Client: The target is S-type Pyocin, with this sequence: MAHTGGPVQIPDRTTVTIYPKPEEVIRDTIIVFPADSELKPVYAVFNKPYGETNAKGKYSNRPYNPDKAGGPTKNLDWKGISIDQIGVDKVKLHTSRFGDSPDNKVMIDRLESILKGELQPTDIDKRYYSHELRELERYHALGVPDGVEDESVWNDAHTATLEDYKVNEKKSHYILQRLKKPMKQQS

The starting minibinder is: QIVNIDVDYMMYTKKGRKAFKLLEQIVEVNEKINKIKDKGSKERKELIKELKKLVEEFLKVAKQIQ

Backbone model:
């Protein structure tokens, strides 16, 4: 094994690996800029939740701070939930704080079709509906006003909600992110 | 500077996706600059100006979600 005694020198090149699709493997990335730009390098670290964390979700495998999650974890079950107009309005209220999201739009369009009797709820629909309602409860407990995105709250509230329902997002899908177009025209 | 990007947040929010798209634009502009040999050219100077704006906006958005 031959080592040259130091790292390979790439003085004027940018070494960047960026995956444009969320489902692809995303790797930490270094962007080095031209010297005369006077810009400091950017080190983009992926797959690390922001905020101070002190625990790890047993089911979600996500680092978080349960002391800032809007209350302790409960043992909740999504299978028995009934999807109704009051709940869907709350899902829309909560998700609106995050701005336009193609994934939320797909799921909300499905929930509206379920309300109209045009679509039968799947396990994914029930998990999504339950999750957003419970996450909203956590936001309320944390004192975040409706419609306000408080970025510091999301990871802890989101992760604790996954723990409430014993969900691992990578194994038990609760959003039809990559498999479906919006259902308005097809349902 | 170290910037943490939560991939799941990026999937669920407009702000997270904006940060990722800004990062893509930064890479593209940076690559264009590196291909221009004449460091005094007007084109290169304009691209560096664009790059600075993109990086400033990216860091601002990223700090909001740190």

Consultant: All the structures and effects we discuss are model predictions, untested by experiment.

Client: Would you keep the binder mutant with Tyr9→Ser and Gln64→Asn, or drop it?

Consultant: Drop it; predicted binding suffers. Binder Tyr9 rests against the target's Tyr50 and Trp154 and hydrogen-bonds to its Glu149, while Gln64 only grazes target Glu151. The mutant cannot be placed reliably. Losing the aromatic ring is the likelier cause, though the two mutations aren't separated.

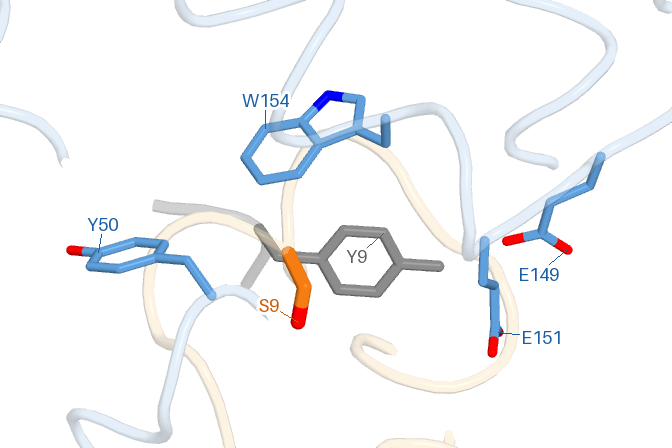
Tyr9→Ser near target Tyr50, Glu149 and Trp154, with the old side chain gray, the new one orange and target residues blue. Dashes in these pictures mark polar contacts in a single prediction; a bond that most other predictions lack is treated as absent in the text.

Client: What's Ile48→His likely to do to binding?

Consultant: Likely diminish it. Ile48, in the binder's third helix, sits against target Ser37. A polar ring may fit there less well than a branched hydrocarbon, but the mutant's binding geometry is too uncertain to tell.

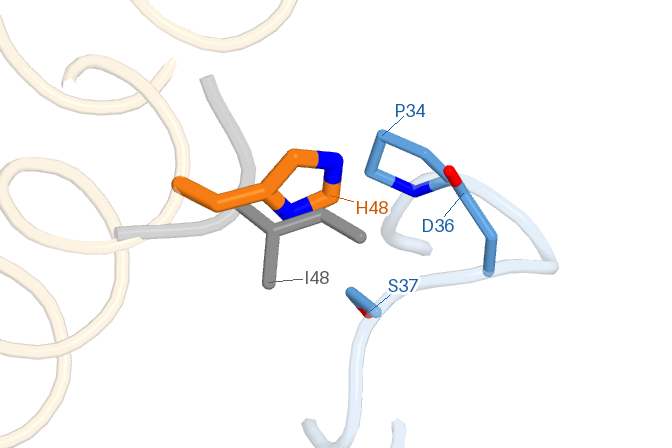
Ile48→His beside target Pro34, Asp36 and Ser37.

Client: What does Leu23→Glu do to binding?

Consultant: It greatly weakens predicted binding. Leu23, in the binder's second helix, touches target Ile31, and no dependable complex emerges with glutamate. Pressing a charge against that hydrophobic side chain probably strips away its water without compensation.

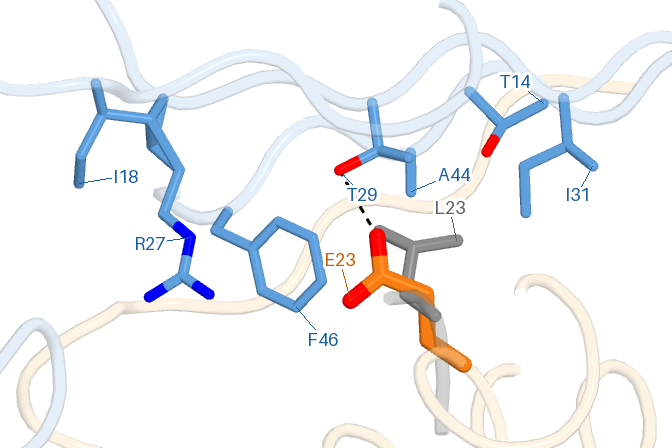
Leu23→Glu near target Ile18, Thr29, Ile31 and Phe46.

Client: Consider Asp8→Arg with Ile48→Arg. Does the pair raise, lower or preserve binding?

Consultant: It lowers it sharply in the model, leaving no clear bound arrangement. Binder Asp8 forms a salt bridge with target Arg62, which arginine would presumably repel. The other mutation puts a long, charged chain where Ile48 meets target Ser37. Either or both could be responsible.

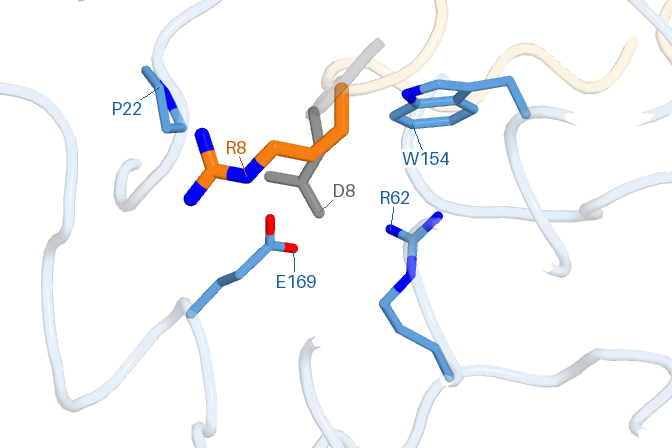
Asp8→Arg near target Arg62, Trp154 and Glu169.

Client: If the mutant with Lys14→Glu and Lys15→Tyr were made, would it lose grip on the target?

Consultant: Yes, its grip is expected to loosen greatly. Binder Lys14 makes a backbone hydrogen bond with target Phe98 and touches Gly99, while Lys15 pairs with target Glu149 and Glu151. The new contacts are unresolved, but removing two positive charges and adding a negative one plausibly suits this acidic patch poorly.

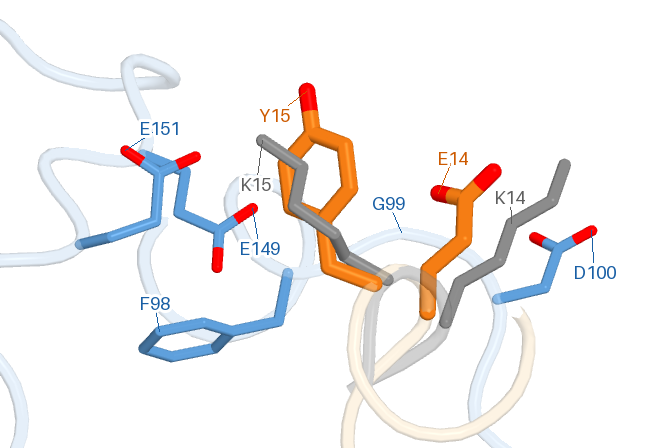
Lys14→Glu and Lys15→Tyr laid onto the reference pose, near target Phe98, Glu149 and Glu151.

Client: Would you keep the Asp6→Thr mutant or drop it?

Consultant: Drop it; modelled binding suffers. Asp6, in the loop after the binder's strand, lies against target Pro49 and Tyr50 and forms a salt bridge with Arg62. Neutral threonine cannot supply that charge pairing, which may be why the mutant finds no convincing position.

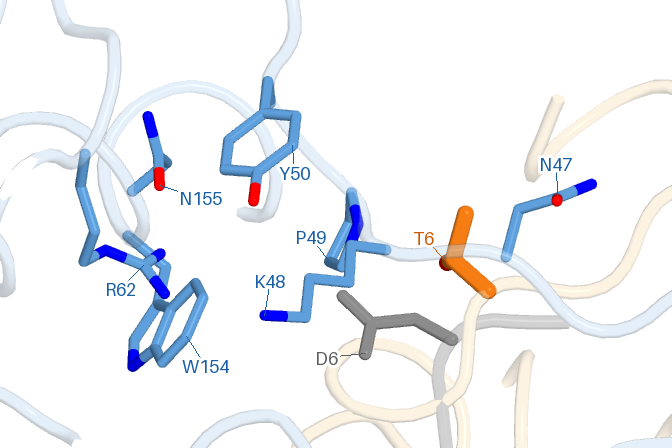
Asp6→Thr near target Pro49, Tyr50 and Arg62.

Client: What are Asn4→Ile and Tyr9→Ser together likely to do to binding?

Consultant: Likely diminish it. Binder Asn4 only brushes target Val45 and Lys48, whereas serine again removes the ring that meets target Tyr50 and Trp154. The mutant's placement is uncertain. Two setbacks sharing Tyr9→Ser cast suspicion on it, though neither isolates it.

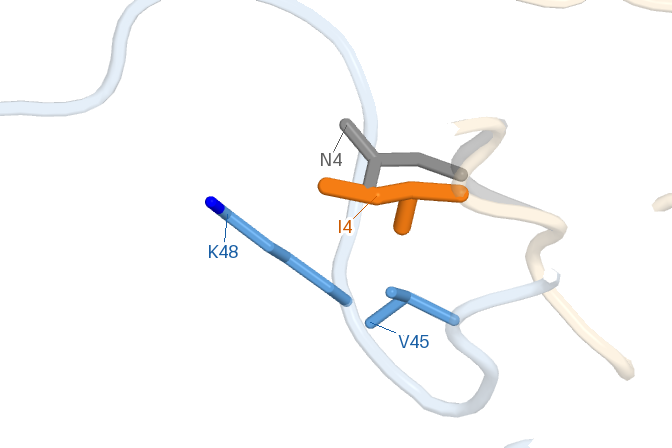
Asn4→Ile laid onto the reference pose, beside target Val45 and Lys48.

Client: What do Asn30→Arg and Leu51→Trp do to binding?

Consultant: They severely weaken computed binding. Binder Asn30 hydrogen-bonds to the backbone of target Val32 and touches Phe33, and binder Leu51 nestles against target Phe33 and Leu39. Both replacements are bulkier and may crowd this patch, although there is no trustworthy mutant structure to confirm it.

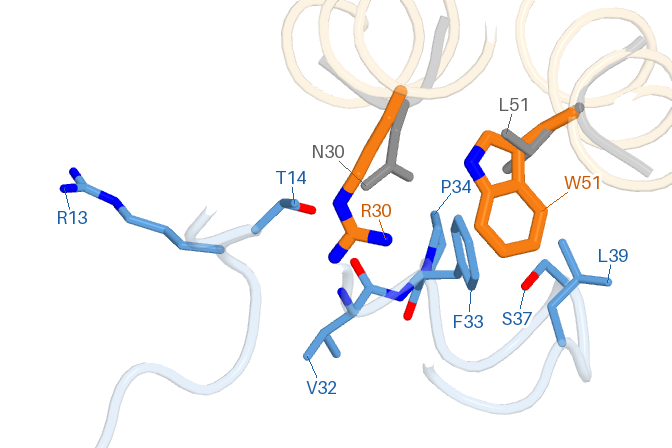
Asn30→Arg and Leu51→Trp laid onto the reference pose, near target Val32, Phe33 and Leu39.

Client: Consider Tyr12→Arg with Val27→Ile. Does that raise, lower or preserve binding?

Consultant: It raises predicted binding, so this mutant replaces the starting design as the reference. Tyr12, in the binder's first helix, contacts target Trp154, Glu169, Tyr174, Ile175 and Gln177. Arg12 keeps only a backbone hydrogen bond to target Asn104, and Ile27 touches target Ile31 just as valine does. These contacts don't explain the gain. Arginine may suit the nearby acidic residues, or isoleucine may cover Ile31 better.

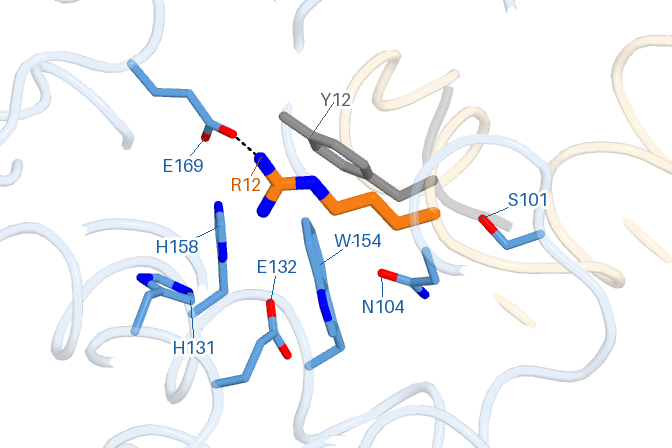
Tyr12→Arg near target Asn104, Glu132, Trp154 and Glu169.

Client: If Asp8→Asn were made on that reference, would it lose grip?

Consultant: Yes, its modelled grip loosens. Binder Asp8 pairs with target Arg62 but lies close to the like-charged Glu169. Asn8 gives up the salt bridge, hydrogen-bonds to Glu169 and touches target Trp154. Among other shifts, binder Tyr9 loses its bond to target Glu149. I infer that pairing with Arg62 is worth more than relieving the repulsion, which also fits the earlier Arg8 mutant.

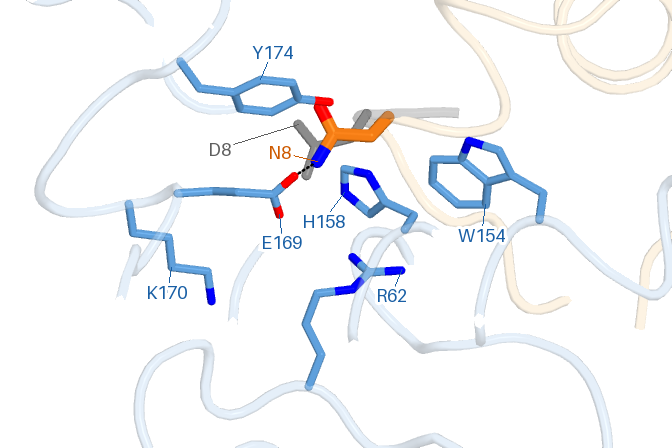
Asp8→Asn near target Arg62, Trp154 and Glu169.

Client: What's Asp6→Leu likely to do to binding?

Consultant: Likely diminish it a great deal. In the reference, binder Asp6 pairs with target Arg62, touches Pro49 and Tyr50, and has a backbone hydrogen bond to Tyr50. With leucine, no reliable docking remains. Like threonine, it removes the charge, and it may also be too bulky and oily for this spot.

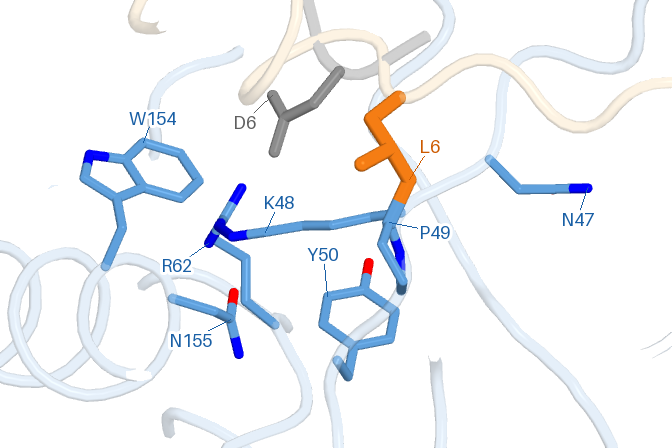
Asp6→Leu near target Pro49, Tyr50 and Arg62.

Client: What do Ile5→Leu and Met11→Arg do to binding?

Consultant: They strengthen predicted binding, and both join the reference. Binder Leu5 keeps isoleucine's backbone bonds to target Val45 and Asn47 and its contact with Phe46. Met11 hardly reaches target Ser101 and Asp103, whereas Arg11 forms a salt bridge with Asp103 and lies against target Tyr19 and Gln177. That bridge is an appealing explanation, but the mutations come together and other contacts move: binder Arg12 gains target Trp154, while Asp6 loses target Tyr50.

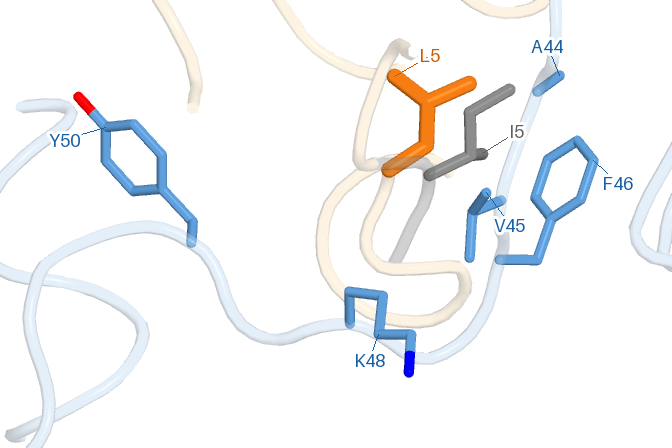
Ile5→Leu beside target Ala44, Val45 and Phe46.

Client: Consider Asn4→Tyr with Asn34→Leu. Do they raise, lower or preserve binding?

Consultant: They roughly preserve it in the model, so the reference stays. Binder Asn4 touches target Lys48, and tyrosine adds Val45 and Tyr50. Binder Asn34 skims target Pro34, while leucine makes no lasting contact. Elsewhere, gains and losses may offset each other. Touching more of the target doesn't guarantee a better design.

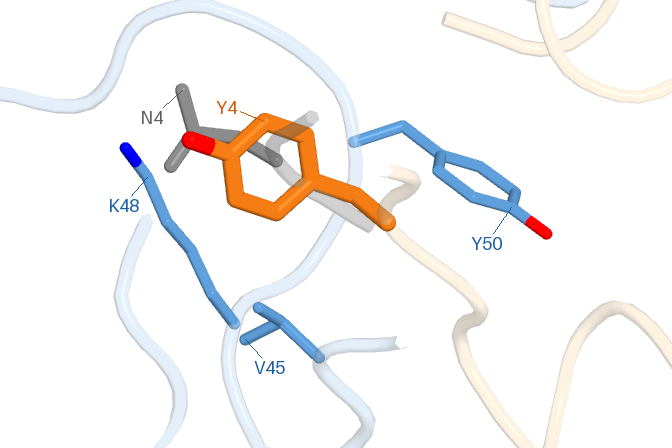
Asn4→Tyr beside target Val45, Lys48 and Tyr50.

Client: If the mutant with Leu5→Ile and Tyr9→Lys were made, would it lose grip?

Consultant: Yes, its grip is predicted to loosen. Binder Ile5 makes the same contacts as leucine. Lys9 still reaches target Trp154 but loses tyrosine's contact with Tyr50, and binder Lys15 loses its salt bridge to target Glu151. This fits a preference for an aromatic ring at position 9, although reverting position 5 may contribute.

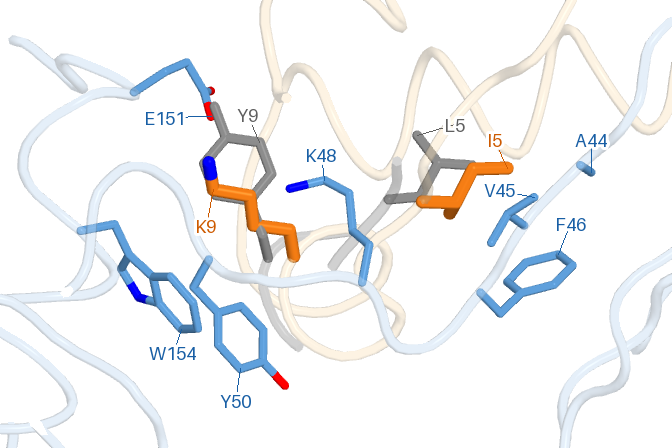
Leu5→Ile and Tyr9→Lys near target Phe46, Tyr50, Glu151 and Trp154.

Client: Would you keep the Val7→Pro mutant or drop it?

Consultant: Keep it; computed binding improves. Val7, at the start of the binder's first helix, touches target Phe46, and proline reaches both Phe46 and Ile26. Proline is often comfortable at the start of a helix, so it may steady the backbone while covering this hydrophobic patch.

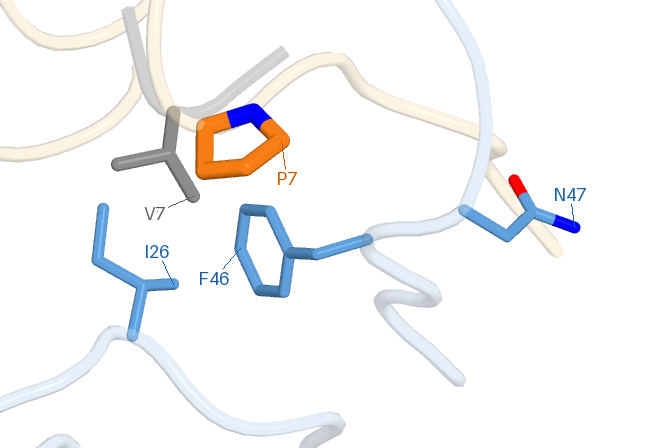
Val7→Pro beside target Ile26, Phe46 and Asn47.

Client: Which design comes out best overall?

Consultant: The one carrying Ile5→Leu, Val7→Pro, Met11→Arg, Tyr12→Arg and Val27→Ile. It is predicted to bind far better than the start, with a confidently modelled interface. Its sequence is: QIVNLDPDYMRRTKKGRKAFKLLEQIIEVNEKINKIKDKGSKERKELIKELKKLVEEFLKVAKQIQ

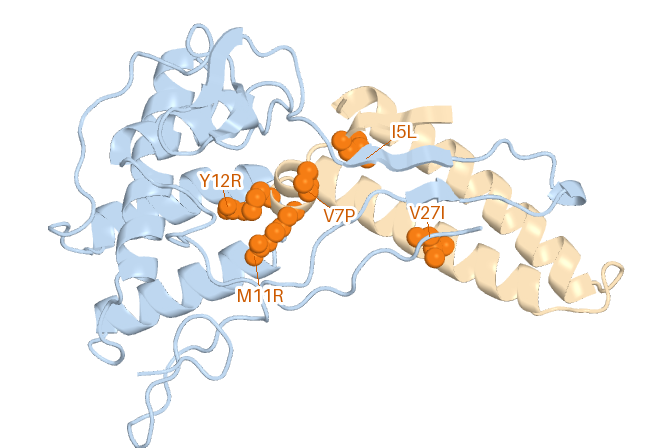
The final complex, with the target pale blue, the binder pale orange and side chains that differ from the start as orange spheres.

Client: What does this target want from a binder?

Consultant: The predictions favor an opening strand, binder residues 1 to 5, that pairs its backbone with the target's from Pro41 to Asn47, with Leu5 and Pro7 covering target Phe46. They favor aspartates at binder positions 6 and 8 for target Arg62, and probably an aromatic ring at 9 against target Trp154.

Positive charge seems preferred just beyond. In the final model, binder Arg11, Arg12 and Lys15 pair with target Asp103, Glu132 and Glu151 respectively, though none is assessed alone. Along the target stretch from Ile31 to Leu39, the favored design has medium-sized hydrophobic side chains at binder positions 23, 27, 48 and 51, with Asn30 bonding to the target backbone.

The predictions argue against removing either aspartate, putting a charge at 23 or placing a polar residue at 48. Less directly, they also discourage replacing Tyr9, losing both lysines at 14 and 15, or enlarging 30 and 51 together.